# Nanobody substitutions against an aspartyl/asparaginyl beta-hydroxylase domain protein

Our target is a bacterial aspartyl/asparaginyl beta-hydroxylase domain-containing protein: MAGAGVNPAPFHDPARFPFVAELERHWQEIYAEFLAVQDALGDYVEAQLYDHGWQVFGLWNLPHREPLTEGVLRCPRTAALVEHLLPGHGAVAFSVLQPGARIKPHQGKAGPYLRCHLALEVPPGDCAIRVAAETRGWQEGRALVLDDRLEHEAWNLAAARRVVLLLDFIA

Our starting nanobody, numbered sequentially, is: EVQLVESGGGQVETGGSLRLSCQASGSTIELYAFAWFRQRPGKEREFVATISSSGGSTTYGSSVKGRFTISRDNAKSTVYLQMNSLKPEDTAVYYCYADYLFFDSWGQGTQVTVSS

Predicted starting complex, target first:
């Protein structure tokens, strides 16, 4: 797995990616748009991947960065920021784990993307993501960068929801 | 879990036509983008066509553009590949593929054989 081009690291230092700092600077605007659309959250459609309480609101889908018209129209500042910072981005969505929710161990899609989680709500308590042998929590207004092609799982055993903006990008 | 079952494959003469179907079940398919891929004998799987969730955007591989058409009927949970002007080079197993945000799924494939 170790090679000259793509390191198999489960998590990457966010400082390596220039867009991250700018995304983080705007996190409260992004969060305000999440709050405005949270009534439109839906259960993620692949129910076998989780036990309950994984909800999403999509802005763009792959394979061709298809805009999800409701999401882009209802989240215009988030959409404009992402297009400006990452013209080659992949999927973009708000991702919510309700209290008690667990995403089961799985591997994500093959391809050239890394995944960025910008944290918008993080409850105190046991709420984390494991990628391979490494486990991290989130911090509100800060991003994680992870390789979801490796086996990963996530959970929220806390008493309040966890909310991230999830976006795929090419390193 | 979305399940994808292809049908409509078979044998056809050069210049003929076939229509493949991909029946999706186990989920609401309106959110998914769909694609067809194929694997020719001795070759790696290659992209054929894709259609957006809305159906408003389609893209084709260069070897099939102008001859193949992807479409979808969300009411029937079905994606189609209309294949016209078939050539022996189109002989392959054709796979349906679905993608929404964080996960994708593949069908088991259907054989298309184009005879001279």
């Amino acid at each position: 797995m170790a090679g000259a081009g793509v390191n198999p690291a489960p998590f990457h230092d966010p400082a390596r990616f220039p867009f991250v700092a700018e995304l983080e600077r705007h996190w409260q605007e992004i969060y305000a748009e999440f709050l405005a659309v949270q009534d439109a959250l839906g259960d993620y459609v692949e129910a076998q991947l989780y036990d309950h309480g994984w909800q999403v609101f999509g802005l763009w889908n792959l394979p061709h960065r298809e805009p999800l018209t409701e999401g882009v129209l209802r989240c215009p500042r988030t959409a404009a920021l992402v297009e400006h910072l990452l013209p080659g981005h992949g999927a973009v969505a708000f991702s919510v784990l309700q209290p008690g929710a667990r995403i089961k161990p799985h591997q994500g899609k093959a391809g050239p993307y890394l995944r960025c989680h910008l944290a918008l709500e993080v409850p105190p308590g046991d709420c984390a993501i494991r990628v391979a042998a490494e486990t991290r929590g989130w911090q509100e207004g800060r991003a994680l960068v992870l390789d979801d092609r490796l086996e990963h799982e996530a959970w929220n055993l806390a008493a309040a929801r966890r909310v991230v903006l999830l976006l795929d990008f090419i390193a | 879990e979305v399940q994808l079952v292809e049908s409509g494959g078979g044998q056809v003469e050069t210049g003929g036509s076939l229509r493949l179907s991909c029946q999706a079940s186990g989920s609401t398919i309106e959110l998914y983008a769909f694609a067809w891929f194929r694997q020719r004998p001795g070759k790696e799987r290659e992209f054929v066509a894709t259609i957006s969730s809305s159906g408003g955007s389609t893209t084709y591989g260069s070897s099939v553009k102008g001859r193949f058409t992807i479409s979808r009927d969300n009411a029937k949970s079905t994606v189609y590949l209309q294949m016209n002007s078939l050539k022996p080079e189109d002989t392959a197993v054709y796979y349906c593929y679905a993608d929404y945000l964080f996960f994708d799924s593949w069908g088991q494939g259907t054989q298309v054989t184009v005879s001279s």

Every structure and outcome here is a computed prediction, and real binding may differ.

## 1. Ser52Gly and Phe103Tyr

Should the binder carry Ser52Gly and Phe103Tyr, its predicted affinity will rise. In CDR2, glycine gives up most of serine's contact with target Glu66. In CDR3, tyrosine keeps phenylalanine's contacts with target Tyr44, Glu46 and Leu49 and also reaches His106. That reach may help, though we cannot divide the credit. Both enter the parent sequence, our best so far.

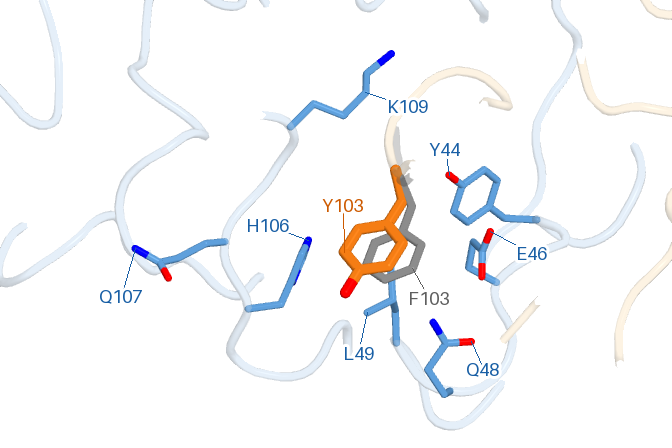
Phe103Tyr near target Glu46, Leu49 and His106, with the old side chain gray, the new orange and the target blue. These views use one predicted model apiece and draw its polar contacts as dashes; only those that persist from model to model count as bonds in the text.

## 2. Tyr100Arg and Tyr103Glu

Tyr100Arg with Tyr103Glu makes the binder's predicted binding far worse. In the parent, these CDR3 tyrosines rest against target Tyr44, Val45, Leu49 and neighbors; the candidate has no reliable placement. Flexible, charged side chains probably replace those rings poorly.

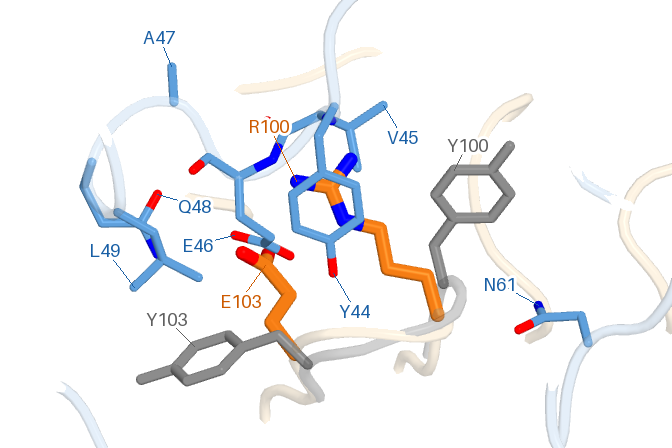
Tyr100Arg and Tyr103Glu, overlaid on the parent's pose, near target Tyr44, Val45 and Leu49.

## 3. Ser27Tyr, Tyr32Ile and Tyr103Asn

Together, Ser27Tyr, Tyr32Ile and Tyr103Asn are a predicted loss for binding. In CDR1, Tyr27 trades a hydrogen bond to target Val45 for packing, while Ile32 loses tyrosine's hold on Val45 and Glu46. Asn103 leaves target Tyr44, Leu49 and His106 for Gly108 and the Gln107 backbone, apparently insufficient compensation.

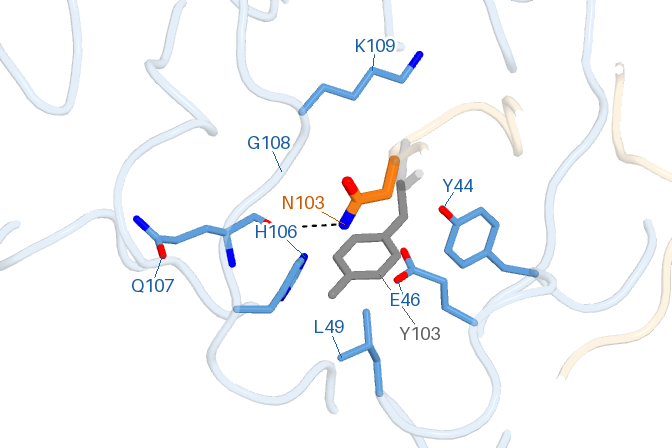
Tyr103Asn near target Leu49, His106, Gln107 and Gly108.

## 4. Thr59His

The Thr59His variant should, by prediction, bind more tightly than the parent sequence. This CDR2 position touches target His64 before and after, so the contacts alone don't explain the gain. Perhaps a ring offers that histidine a broader surface. We keep His59.

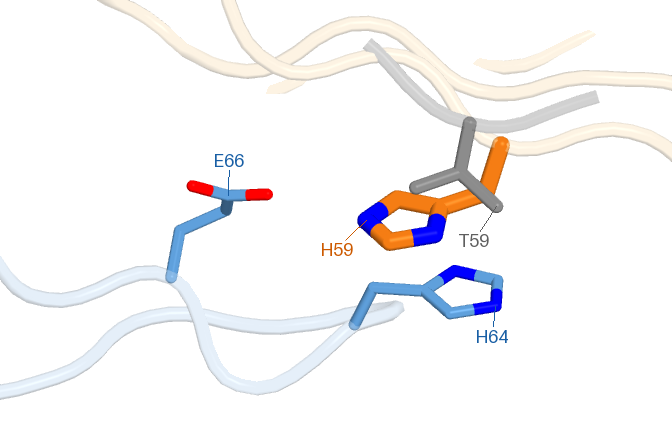
Thr59His beside target His64 and Glu66.

## 5. His59Thr, Asp99Val and Tyr103Pro

For the His59Thr, Asp99Val and Tyr103Pro variant, modelled binding is severely impaired. No dependable pose emerges. Since Thr59 was tolerated earlier, we suspect CDR3: valine cannot make aspartate's salt bridge with target Lys109, and proline removes an aromatic ring while constraining the backbone.

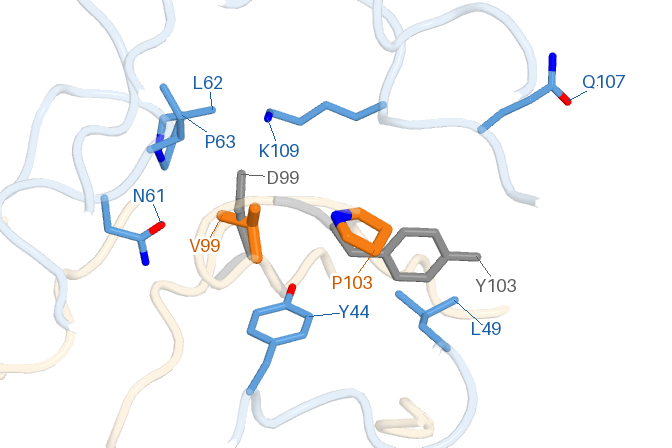
Asp99Val and Tyr103Pro near target Tyr44, Leu49, Leu62 and Lys109.

## 6. Asp99Glu

Should the binder carry Asp99Glu, its expected affinity will hold about steady. Glutamate preserves the backbone hydrogen bond to target Asn61, the contact with Leu62 and the salt bridge with Lys109. Either acid seems to serve, and the parent retains Asp99.

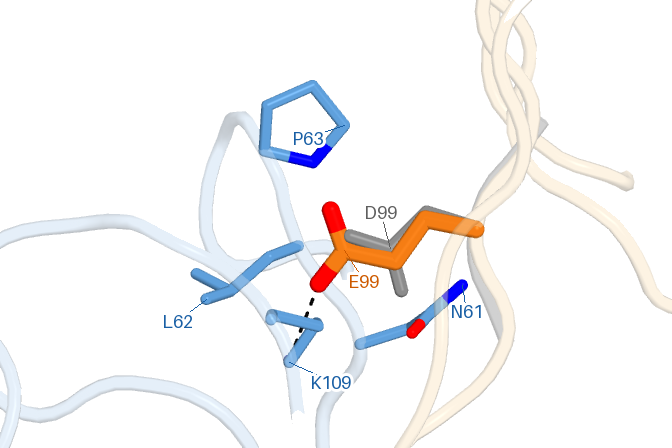
Asp99Glu beside target Asn61, Leu62 and Lys109.

## 7. His59Thr, Tyr100Arg and Tyr103His

Combining His59Thr, Tyr100Arg and Tyr103His makes the binder's computed binding much worse. Again we lack a trustworthy pose. Arg100 replaces the ring against target Tyr44 and Val45, and histidine offers Leu49 a smaller, more polar partner. Arginine is a recurring suspect, but never appears alone.

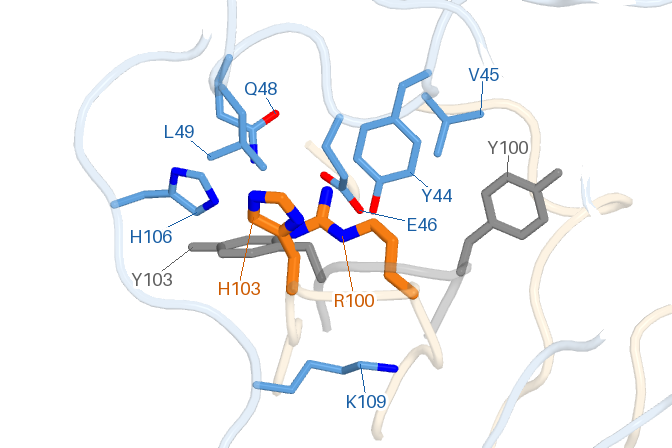
Tyr100Arg and Tyr103His, overlaid on the parent's pose, near target Tyr44, Val45 and Leu49.

## 8. Asp99Thr

Asp99Thr is a loss for predicted binding. Threonine keeps target Asn61 and Leu62, but a hydrogen bond replaces the salt bridge with Lys109. Elsewhere, binder Tyr32 loses its hydrogen bond to target Glu46, and binder Phe102 leaves Val56. Alongside the glutamate result, this suggests that negative charge matters at position 99.

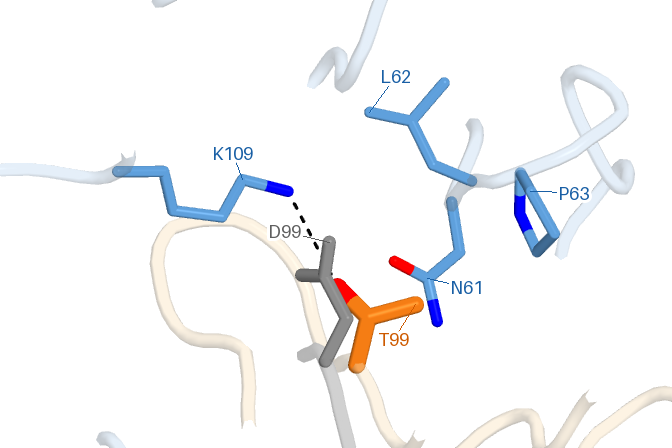
Asp99Thr beside target Asn61, Leu62 and Lys109.

## 9. Asp99Leu and Tyr100Phe

The Asp99Leu and Tyr100Phe variant is expected to bind far less tightly than the parent sequence. Its placement is uncertain. Phenylalanine preserves the ring that faced target Tyr44 and Val45, whereas leucine removes the charge facing Lys109. Leucine is the likelier cause, though the missing hydroxyl could contribute.

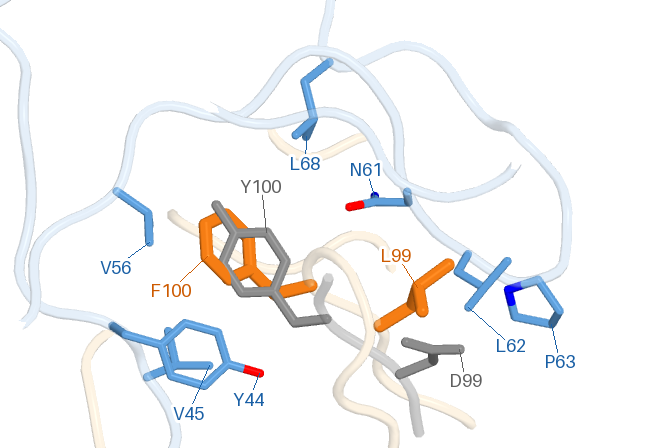
Asp99Leu and Tyr100Phe near target Tyr44, Val45, Asn61 and Leu62.

## 10. Thr28Lys, Ser54Glu and Ser57Ala

With Thr28Lys, Ser54Glu and Ser57Ala, predicted binding is improved. Neither Thr28 nor Ser54 had a consistent partner. Now Lys28 in CDR1 meets target Val45, while Glu54 in CDR2 lies against Leu68 and hydrogen-bonds with Glu66 and Thr69. Ala57 drops only a faint contact with Glu66. The longer side chains plausibly widen the interface, and all three substitutions go forward.

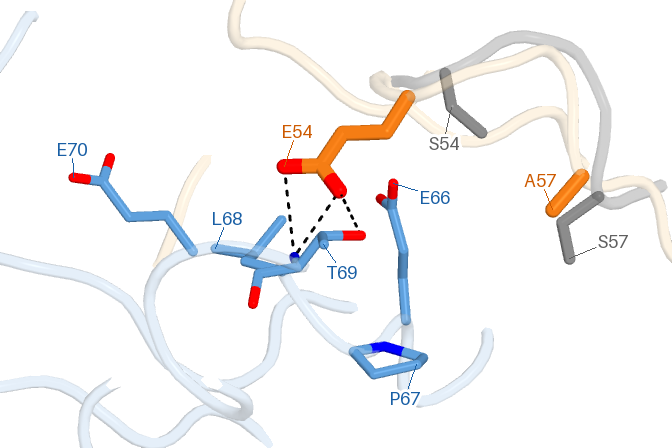
Ser54Glu and Ser57Ala near target Glu66, Leu68 and Thr69.

## 11. Glu54Asn and Asp104Trp

Should the binder carry Glu54Asn and Asp104Trp, its modelled affinity will fall sharply. The shorter Asn54 keeps the backbone bond to target Glu66 but loses Leu68 and Thr69. In CDR3, Trp104 adds contact with target Gly108 while removing a negative charge beside Lys109. Binder Tyr103 also loses target His106. Either substitution could be responsible.

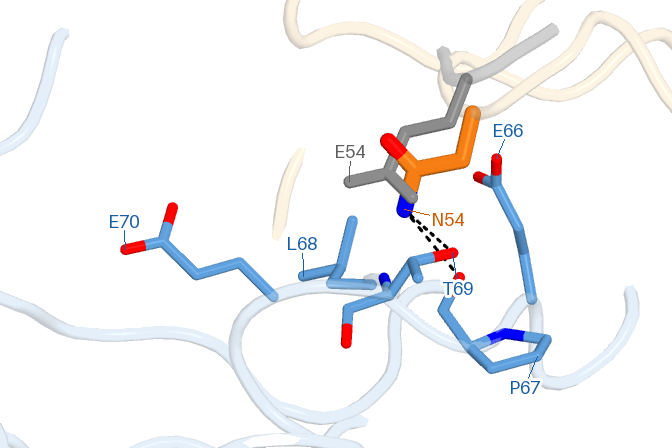
Glu54Asn near target Glu66, Leu68 and Thr69.

## 12. Leu101Gly and Tyr103Glu

Leu101Gly plus Tyr103Glu leaves the binder with far poorer expected binding. The complex cannot be placed reliably. In the parent, CDR3's Leu101 nestles against target Val56, Gly58 and Ala93. Glycine would vacate that hydrophobic patch, while Glu103 could bring like charges together at target Glu46.

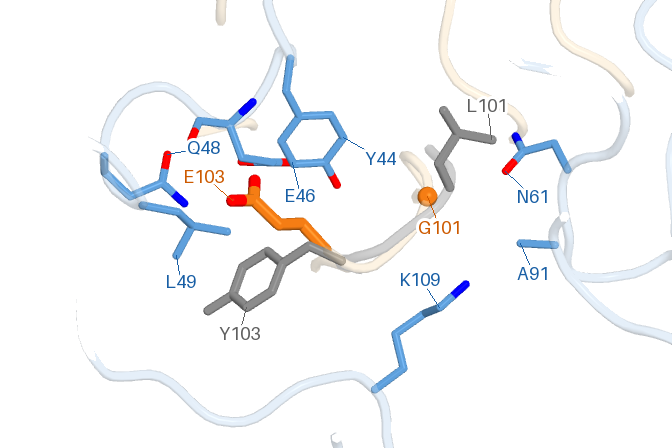
Leu101Gly and Tyr103Glu, overlaid on the parent's pose, near target Glu46, Leu49 and Asn61.

## 13. Tyr32Gly, Leu101Pro and Ser105Thr

Tyr32Gly, Leu101Pro and Ser105Thr together are a large predicted loss for binding. With no credible pose, we reason from the parent. Glycine removes the side chain meeting target Val45 and Glu46, and proline may disrupt Leu101's backbone bonds to Asn61 and Lys109. CDR3's Ser105 only grazes the target, making threonine less suspect.

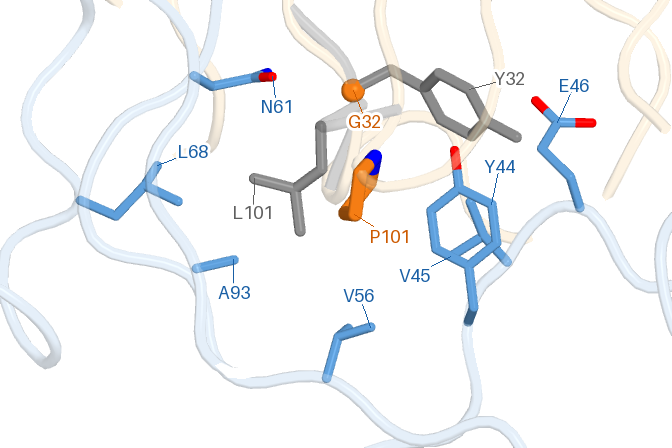
Tyr32Gly and Leu101Pro, overlaid on the parent's pose, near target Val45, Glu46, Val56 and Asn61.

## 14. Ser53Arg

The Ser53Arg variant is predicted to bind less tightly than the parent sequence. This CDR2 arginine forms no salt bridge with target Glu66 and loses serine's side-chain hydrogen bond there. It reaches target Leu68, but binder Glu54 loses its packing against Leu68 and Thr69, suggesting crowding.

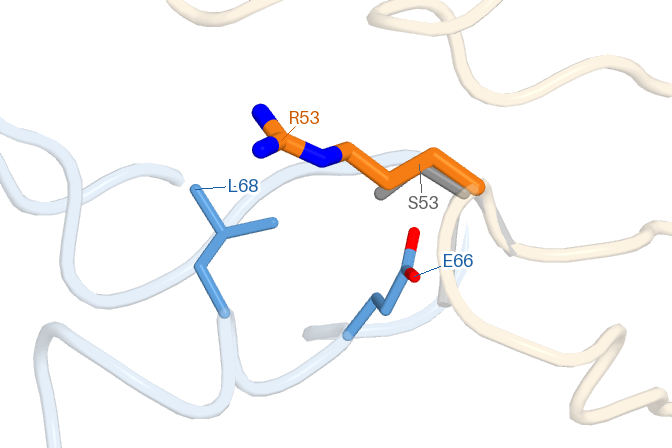
Ser53Arg beside target Glu66 and Leu68.

## 15. Leu31Ala, Thr50Trp and Phe102His

For the Leu31Ala, Thr50Trp and Phe102His variant, computed binding is greatly impaired. The pose is unresolved. CDR1's Leu31 had only marginal contact, but tryptophan might crowd target His64, which CDR2's Thr50 touched. Histidine probably suits CDR3's Phe102 site poorly, given target Tyr44, Trp54, Val56, Ala93 and Leu166 around it.

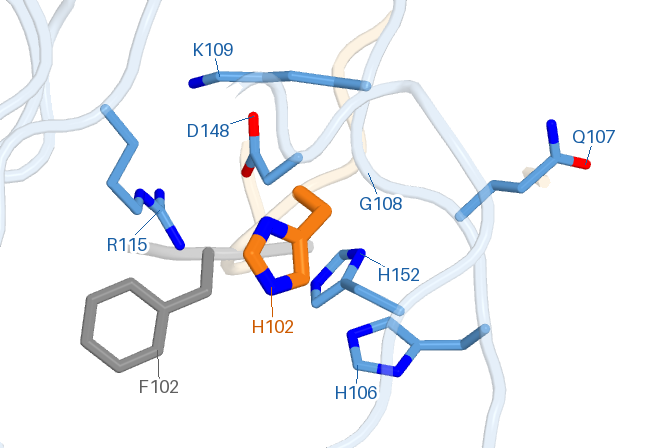
Phe102His near target His106, Lys109 and Arg115.

## What this target wants

Our best design comes from candidate 10 and carries Thr28Lys, Ser52Gly, Ser54Glu, Ser57Ala, Thr59His and Phe103Tyr. Its modelled interface is confident, and its predicted binding is far better than the starting nanobody's.

Its sequence is: EVQLVESGGGQVETGGSLRLSCQASGSKIELYAFAWFRQRPGKEREFVATIGSEGGATHYGSSVKGRFTISRDNAKSTVYLQMNSLKPEDTAVYYCYADYLFYDSWGQGTQVTVSS

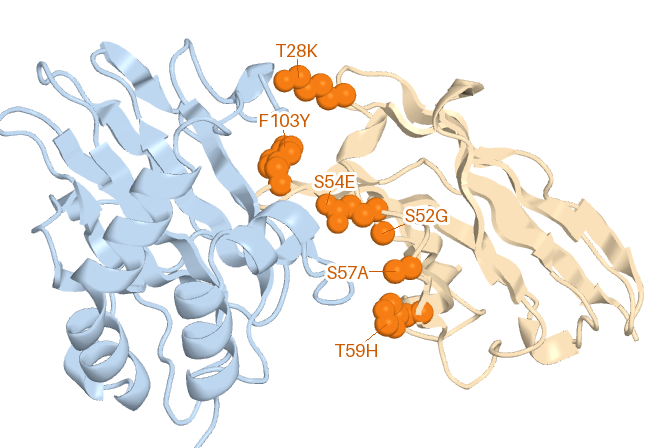
The final complex, with the target pale blue, the binder pale orange and substituted side chains as orange spheres.

The predictions favor an interface centered on CDR3: an acid at binder position 99 for target Lys109, hydrophobic Leu101 and Phe102 against Val56 and Ala93, and aromatic rings at 100 and 103 along Tyr44, Val45 and Leu49.

Around that core, they favor binder Tyr32 against target Val45 and Glu46, a small hydrogen-bonding Ser53 at Glu66, Glu54 reaching Thr69, and His59 beside His64.

They disfavor neutralizing binder position 99 or putting arginine at 53. They also argue against glycine, proline or charged replacements within positions 100 to 103, although that evidence comes entirely from combined substitutions.